# Reading an antibody interface on YybR

The surface this antibody covers on YybR, an HTH-type transcriptional regulator from Bacillus subtilis, is a helical face of charged and hydrophobic side chains, bordered by more polar strands.

Target sequence: MSEKKNIYPNKEGCPVEFTLDVIGGKWKGILFYHMIDGKKRFNEFRRICPSITQRMLTLQLRELEADGIVHREVYHQVPPKVEYSLTEFGRTLEPIVLQMKEWGESNRDVLESYRSNGLVKDQQK

Starting antibody Fv: VH: EVQLVQSGAEVKKPGSSVKVSCKASGYPVKFLFIHWVRQAPGQGLEWIGEILPFFGYTKYNQKFKDRATLTVDKSTSTAYMELSSLRSEDTAVYYCARLLITPGGISEAVWGQGTLVTVSS VL: DIQMTQSPSSVSASVGDRVTITCKASQSISKYLAWYQQKPGKSPKLLIYKGSNRSSGVPSRFSDSGSGTDFTLTISSLQPEDFATYFCQQYDSRPLTFGGGTKVEIK

Co-folded model of the target and the binder:
């Protein structure tokens, strides 16, 4: 069954929602970003993101694999070595994730300013 | 059913520039990378770079980054490769291609017919 | 950059022969290798990618083996339409790099 074509069917067809279903949430964008420069092993992700649990990391990588964004390669050796990399389809998201990084870098001070002054704005609610 | 149709052969003098076009039909290529590869007479293949059309996102082989420029016109589904400061060793057939090779068995490797660029005085 | 060393540079063979072509990568590329066939005056055609995934319409006499750095393309019984030049290409990392090619000629 091909992916349907029910583009903009009521609210289910929002293209932004579709994109967020693929790369959204706390972890997927972070994991993706760290694969842009090359393949990574499971323990490398754990060092990059020490607060992610092993179960959550496994789930996130499996969902990215199921969506065709990430490829999981198993080396036949003892002990087995597993590597994760972006597919050519997955690489089409690189500019989106890099723009997220650029926005974060450029606007950290502005965001921190709003958060530091949030008490004044909250009082106006 | 995807086709990549390239512009015709060109003869250029050393020091000039060439701009090769690659028009896509049958499937919008704006969603996937377009690669550029060249092949000198009797030689192997050499990757120049790639562009993701709808963002204009590019990566270049370092060898070419100072002389090659990849662009796209999304309204005509046409990719362009411009190579400046031409030398005789730039004589080659230039290809555009979609090189989508996915894990799990689906492959979309589609090549244009090639454009011969001859650089001679 | 990952250097792809392909051998032999040419081979003379007869219809029905078994032909073996090798590619060696200067570092591990996992299974991210593709094989192309190119006939004179034509653009390359994808044969095999990622260890034994044959492209649509490629006959079963074409097979591939290897992982890491050492890869082999095998044509089990050469047919008249198989006389061509063959290239390997790694797609593990940028820049994409190709082997130097192997010309398969009629003996």
């Amino acid at each position: 069954m091909s992916e349907k074509k029910n583009i903009y069917p009521n609210k289910e067809g929002c293209p932004v929602e579709f994109t967020l279903d693929v790369i959204g949430g706390k972890w997927k964008g972070i994991l993706f970003y760290h694969m842009i420069d090359g393949k990574k092993r499971f323990n490398e992700f754990r060092r990059i993101c020490p607060s992610i649990t092993q179960r959550m990391l496994t789930l996130q990588l499996r969902e990215l694999e199921a969506d065709g964004i990430v490829h999981r390669e198993v080396y036949h050796q003892v002990p087995p070595k597993v590597e994760y990399s972006l597919t050519e389809f997955g690489r089409t998201l690189e500019p989106i994730v890099l723009q997220m990084k650029e926005w974060g870098e450029s606007n950290r001070d502005v965001l921190e300013s709003y958060r530091s002054n949030g008490l004044v704005k909250d009082q106006q609610k | 059913e995807v086709q990549l149709v390239q512009s015709g052969a060109e003869v250029k003098k050393p020091g000039s520039s060439v701009k090769v076009s690659c028009k896509a039909s049958g499937y919008p290529v704006k969603f996937l990378f377009i690669h550029w590869v060249r092949q000198a007479p009797g030689q192997g293949l050499e990757w120049i770079g790639e562009i993701l059309p709808f963002f204009g996102y590019t990566k270049y082989n370092q060898k070419f980054k100072d002389r090659a420029t990849l662009t796209v016109d999304k309204s005509t589904s046409t990719a362009y490769m411009e190579l400046s400061s031409l030398r005789s060793e730039d004589t080659a057939v230039y290809y555009c291609a979609r090189l989508l090779i996915t894990p799990g068995g689906i492959s979309e490797a589609v090549w244009g017919q090639g454009t011969l660029v001859t650089v001679s005085s | 950059d990952i250097q792809m060393t392909q051998s032999p540079s040419s081979v003379s063979a007869s219809v029905g022969d078994r032909v073996t072509i090798t590619c060696k990568a200067s570092q591990s590329i996992s299974k991210y290798l593709a094989w192309y066939q190119q006939k004179p005056g034509k653009s390359p055609k994808l044969l095999i990618y990622k260890g034994s995934n044959r492209s649509s319409g490629v006959p079963s006499r074409f097979s591939d083996s290897g992982s890491g750095t050492d890869f082999t393309l095998t044509i089990s019984s050469l047919q008249p339409e198989d006389f061509a030049t063959y290239f390997c290409q790694q797609y593990d990392s940028r820049p994409l790099t190709f082997g130097g090619g192997t010309k398969v000629e009629i003996k």

The target's helical face presents E88, R91, T92, E94, P95, I96 and L98, and its strands carry H71, E73, Y75, E83 and S85. Antibody residues are marked heavy or light, and unmarked residues belong to the target. Numbering runs sequentially along each chain. All structures and changes in binding here are computed, not measured. Each variant is built on the best design so far, the incumbent.

## 1. Heavy I101T

Problem: Heavy I101, in CDR-H3, has no stable target contact. Would threonine make a stronger or a weaker candidate?

Solution: Stronger, the prediction says, and this variant becomes the incumbent. The threonine only grazes R91, but heavy T102 now meets R91 and hydrogen-bonds to the L86 backbone, while heavy P103 moves from H71 to S85. The smaller side chain may let the loop settle better.

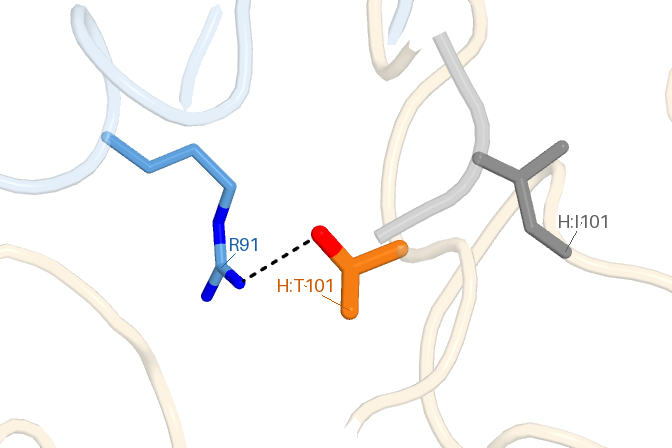
Heavy I101T near R91, with the old binder overlaid on the new pose, the old side chain gray, the new orange and the target blue. The close-ups each come from a single predicted structure, whose polar contacts are dashed; some don't hold up in repeat predictions, and the text doesn't count them.

## 2. Heavy F31L and light S30N

Problem: Heavy F31 in CDR-H1 brushes T92, and light S30 in CDR-L1 hydrogen-bonds to E83. Where do these swaps leave the variant relative to the incumbent?

Solution: Probably behind in predicted binding, so neither stays. The leucine still brushes T92, while the asparagine bonds to K81 and E83 and touches Y75. These contacts do not explain a setback.

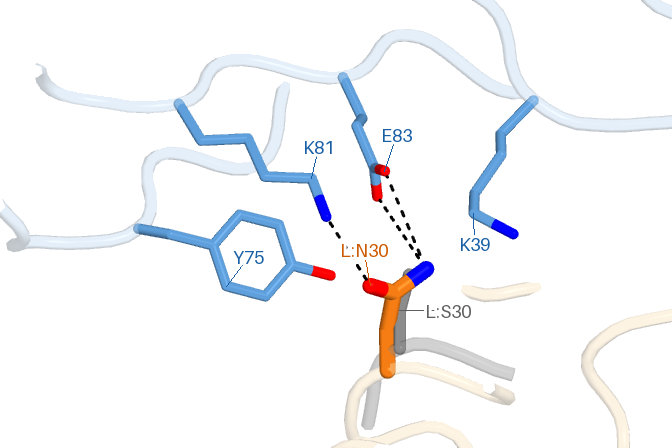
Light S30N with K39, Y75, K81 and E83.

## 3. Heavy S107R

Problem: Heavy S107 in CDR-H3 hydrogen-bonds to E88. True or false: the arginine variant is predicted to bind less tightly.

Solution: False; modelled binding is roughly equal, and serine stays. The arginine rests against E88 without forming a salt bridge, and heavy R98 also reaches E88. The added contact may just offset the lost bond.

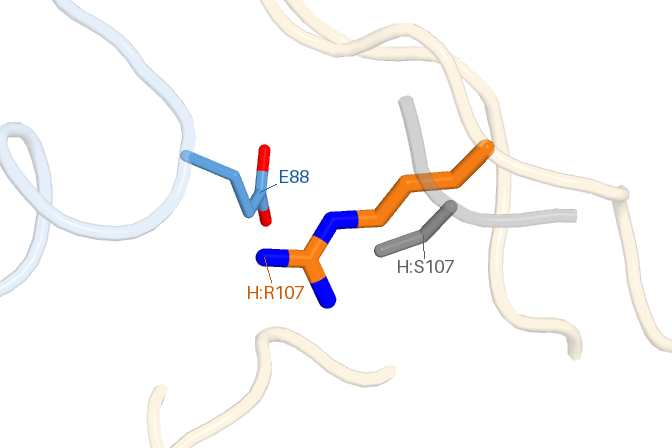
Heavy S107R beside E88.

## 4. Heavy E50D

Problem: Heavy E50 in CDR-H2 forms a salt bridge with R91. Would aspartate strengthen or weaken the candidate?

Solution: Weaken it, by prediction, so glutamate stays. The bridge survives, but heavy T102 leaves R91 for T87 and E88. The shorter acid perhaps holds R91 in a position less suited to its other partners.

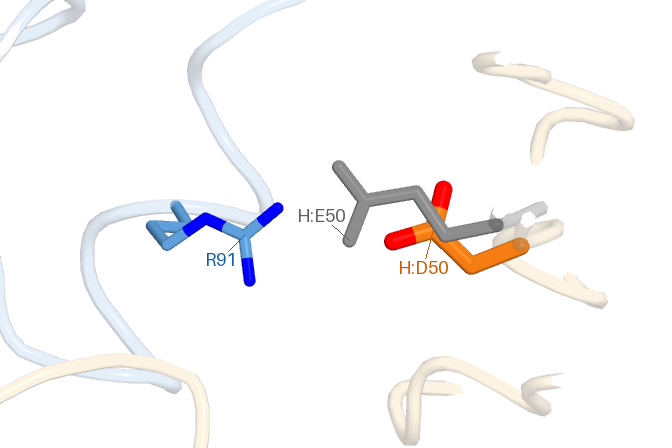
Heavy E50D beside R91.

## 5. Light R94L

Problem: Light R94 in CDR-L3 puts a positive charge near the positive R91. Where does a leucine variant stand?

Solution: Level with the incumbent in computed binding, and it is not kept. Leucine removes the like charge but scarcely reaches R91. Relieving that repulsion is apparently not enough by itself.

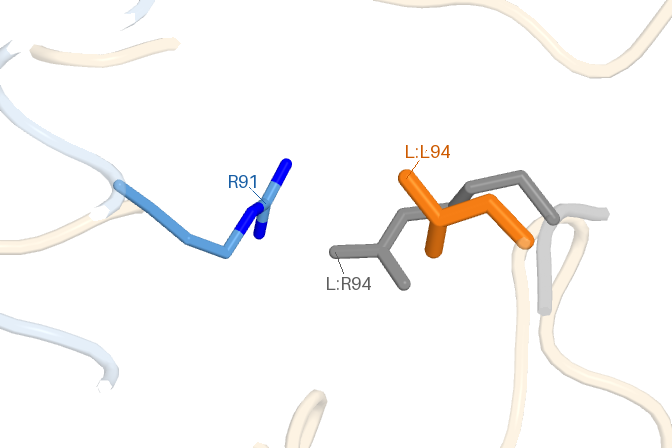
Light R94L beside R91.

## 6. Heavy P103K

Problem: Heavy P103 in CDR-H3 sits against S85. True or false: lysine here loosens predicted binding.

Solution: True, and by a wide margin, so proline stays. The variant cannot be placed reliably on the target, leaving no contacts to read. Proline's rigid ring may maintain a loop shape that flexible, charged lysine cannot.

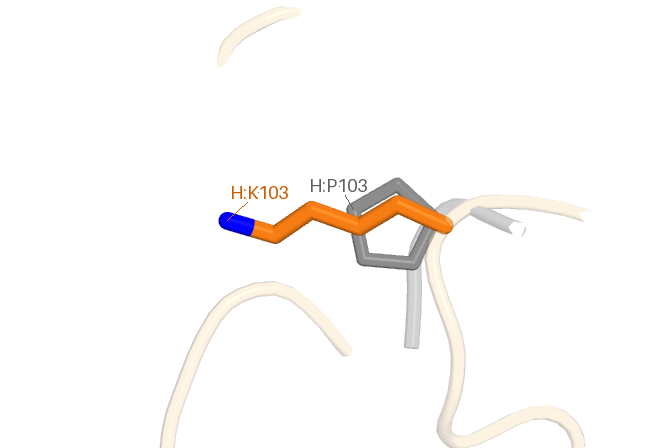
Heavy P103K, with the old binder overlaid on the new pose.

## 7. Heavy Y57K

Problem: Heavy Y57 in CDR-H2 hydrogen-bonds to E94 and lies across E94, P95 and L98. Is the lysine variant a stronger or a weaker prospect?

Solution: Far weaker in the prediction, with no trustworthy pose, and it is dropped. Lysine could in principle pair with E94, but it probably cannot replace a broad ring over hydrophobic P95 and L98.

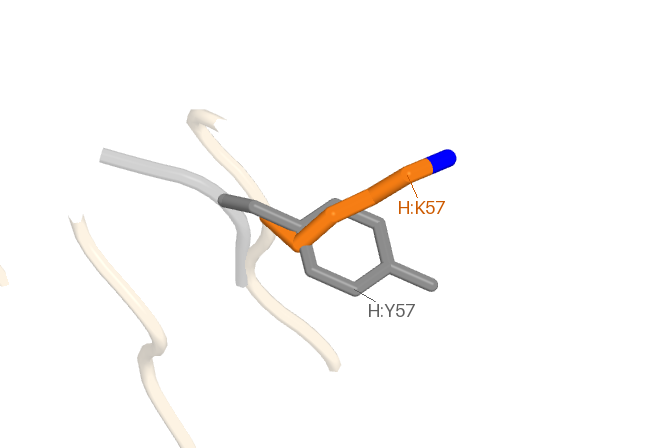
Heavy Y57K, with the old binder superimposed on the new pose.

## 8. Heavy S107D

Problem: Aspartate replaces heavy S107, a hydrogen-bond partner of E88. Where does this variant rank against the incumbent?

Solution: Behind it in predicted binding, so serine remains. The aspartate finds no lasting contact, the pose shifts, and heavy T102 loses L86 and R91. Repulsion between the new acid and E88 is a likely cause.

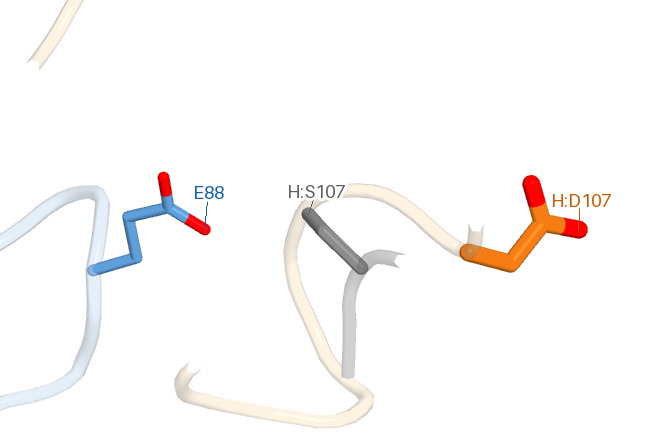
Heavy S107D with E88.

## 9. Heavy T101E

Problem: Heavy T101 only grazes R91. True or false: the glutamate variant is expected to bind less tightly.

Solution: False; computed binding is about the same, and threonine stays. The glutamate forms a salt bridge with R91 but also presses against the negative E88. Attraction and repulsion plausibly cancel.

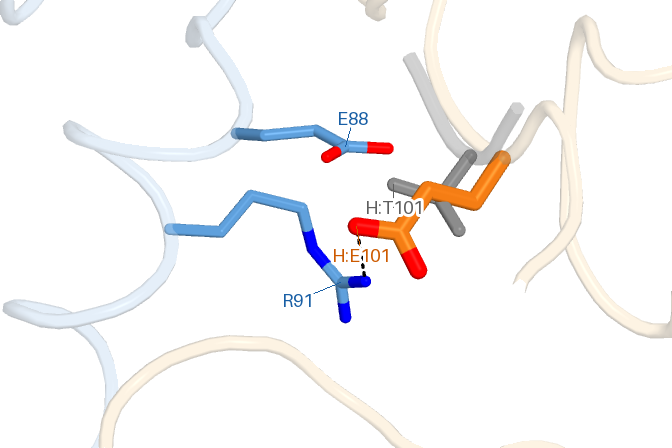
Heavy T101E with E88 and R91.

## 10. Heavy T101E and light S30Y

Problem: Heavy T101 skims R91, and light S30 bonds to E83. Would glutamate and tyrosine, respectively, make a stronger or a weaker candidate?

Solution: Weaker, as modelled, and both are dropped. In a shifted pose, the glutamate's backbone bonds to E88, while the tyrosine bonds to E73 and touches Y75. Heavy T102 loses L86 and R91. Since the glutamate alone is neutral, the bulky tyrosine, or the pairing, seems responsible.

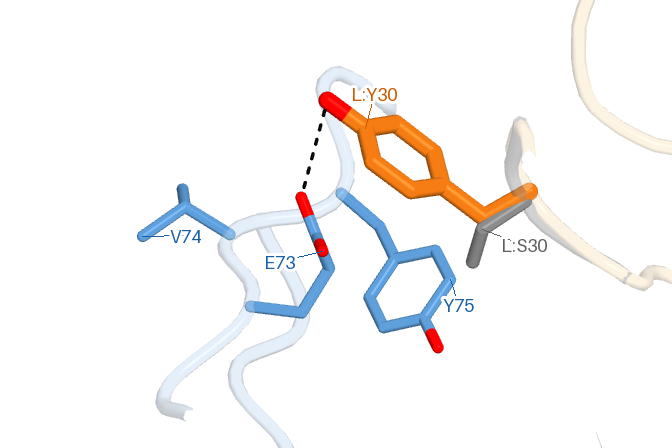
Light S30Y with E73, V74 and Y75, the old binder overlaid on the new pose.

## 11. Heavy Y57N and heavy S107D

Problem: Heavy Y57 covers E94, P95 and L98, and heavy S107 bonds to E88. Where does the double swap stand?

Solution: It trails the incumbent in predicted binding and is set aside. The asparagine retains only P95, and the aspartate makes no stable contact. Heavy S107D already loses ground alone, so the asparagine's share is unclear.

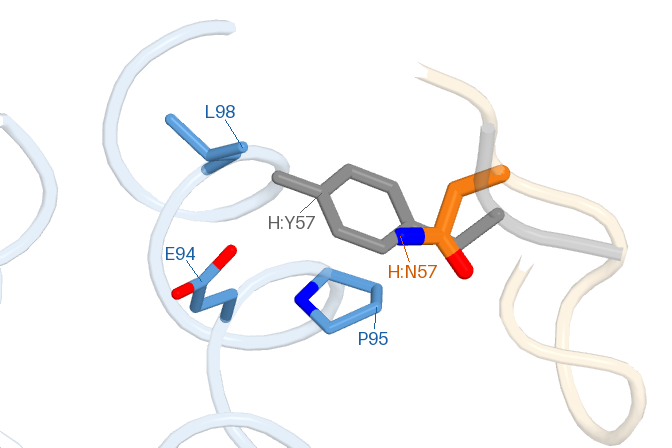
Heavy Y57N with E94, P95 and L98.

## 12. Heavy F33Q

Problem: Heavy F33 in CDR-H1 lies against R91. True or false: glutamine lowers predicted affinity.

Solution: True, sharply, and no dependable pose emerges, so phenylalanine stays. An aromatic ring offers arginine a flat face to rest on, which flexible, polar glutamine presumably cannot match.

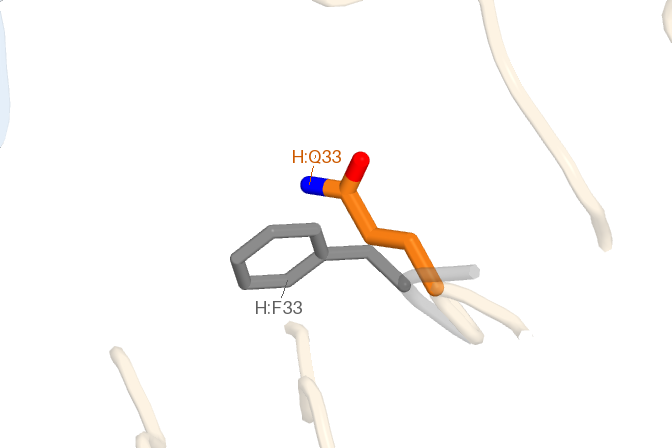
Heavy F33Q, with the old binder overlaid on the new pose.

## 13. Heavy V29I and heavy G104D

Problem: Heavy V29 in CDR-H1 has no regular target contact, while heavy G104 in CDR-H3 skims H71, S85, L86 and T87. Do these swaps give a stronger or a weaker candidate?

Solution: Slightly stronger, by prediction, and both enter the incumbent. The isoleucine still makes no regular contact. The aspartate nestles against H71 and T87 and hydrogen-bonds to the E88 backbone, although heavy T102 loses its L86 bond. The new contacts may help, but neither swap is tested alone.

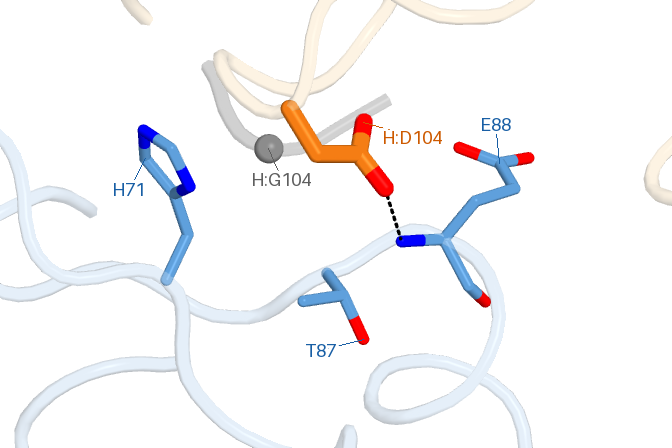
Heavy G104D with H71, T87 and E88.

## 14. Light S30N

Problem: Light S30 now bonds to K39 and E83 and touches Y75. Where does asparagine alone place the variant?

Solution: Behind the incumbent in modelled binding, so serine stays. Asparagine keeps Y75 and E83 but trades K39 for K81, and heavy K59 loses a salt bridge with E94. Those losses may outweigh the new bonds.

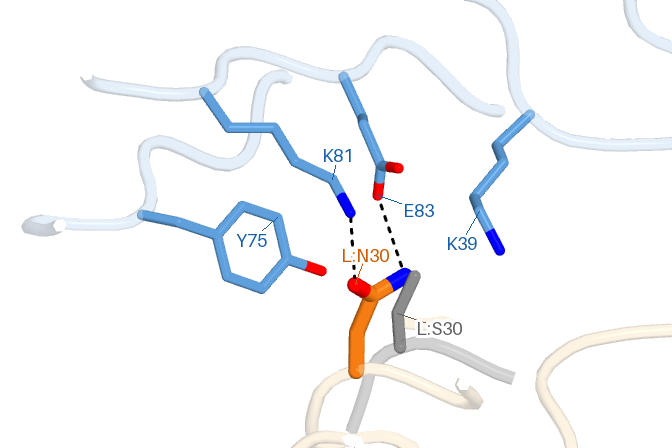
Light S30N among K39, Y75, K81 and E83.

## 15. Light R94F

Problem: Light R94 still sits near the like-charged R91. True or false: the phenylalanine variant is predicted to bind less tightly.

Solution: False; it is predicted to bind more tightly and becomes the incumbent. The ring settles against R91, with no contact changes elsewhere. Since leucine removes the same charge without benefit, albeit in an earlier incumbent, the aromatic contact probably supplies the gain.

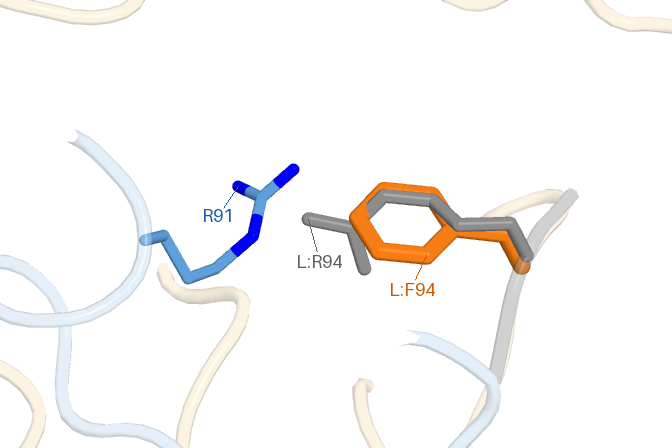
Light R94F beside R91.

## 16. Heavy L52H

Problem: Heavy L52 in CDR-H2 fits against T92 and P95. Would histidine make a stronger or a weaker candidate?

Solution: Much weaker, as computed, with no reliable placement on the target, so leucine stays. A polar, planar ring probably suits this largely nonpolar spot poorly.

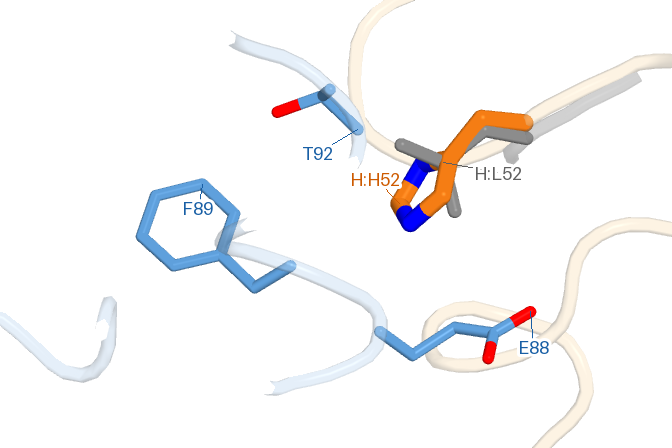
Heavy L52H with E88, F89 and T92, the old binder overlaid on the new pose.

## 17. Heavy L100P and light S30N

Problem: Heavy L100 in CDR-H3 makes no persistent target contact, while light S30 bonds to K39 and touches Y75. Where does this pair of swaps stand?

Solution: Level with the incumbent in predicted binding, and neither is kept. The proline also lacks a persistent contact, the asparagine bonds to Y75 instead of K39, and light K50 loses its salt bridge with E73. The contacts do not show why the pair breaks even.

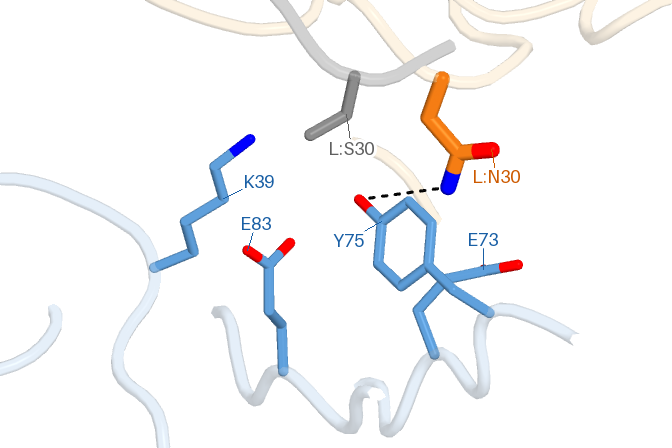
Light S30N with K39, E73, Y75 and E83.

## What the target wants

The best design carries heavy V29I, heavy I101T, heavy G104D and light R94F. Its predicted binding is far better than the starting antibody's, with moderate confidence in the modelled interface.

Final sequence: VH: EVQLVQSGAEVKKPGSSVKVSCKASGYPIKFLFIHWVRQAPGQGLEWIGEILPFFGYTKYNQKFKDRATLTVDKSTSTAYMELSSLRSEDTAVYYCARLLTTPDGISEAVWGQGTLVTVSS VL: DIQMTQSPSSVSASVGDRVTITCKASQSISKYLAWYQQKPGKSPKLLIYKGSNRSSGVPSRFSDSGSGTDFTLTISSLQPEDFATYFCQQYDSFPLTFGGGTKVEIK

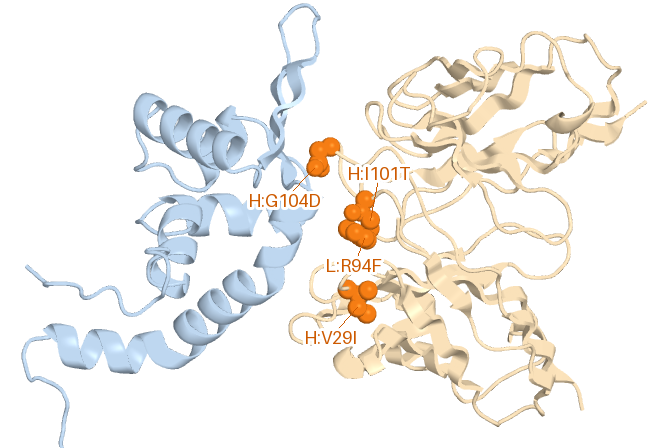
The final complex, with the target pale blue, the binder pale orange and the side chains that differ from the start as orange spheres.

The predictions favor surrounding R91 with aromatic rings, at heavy F33 and light F94, and an acid with glutamate's reach at heavy E50. Around P95, they favor hydrophobic heavy L52 and the ring of heavy Y57, which also bonds to E94.

In CDR-H3, they favor small, polar heavy T101 and rigid heavy P103, with heavy T102 lying against T87 and R91. Acids depend on placement: one is accommodated at heavy D104, where it meets the E88 backbone, but is disfavored in place of heavy S107. Beside the strands, nothing tried improves on compact light S30, while light K50 and light D92 pair with E73 and K39.

Above all, the predictions advise against trading heavy F33, heavy L52, heavy Y57 or heavy P103 for polar or charged side chains, even when an opposite charge on the target lies nearby.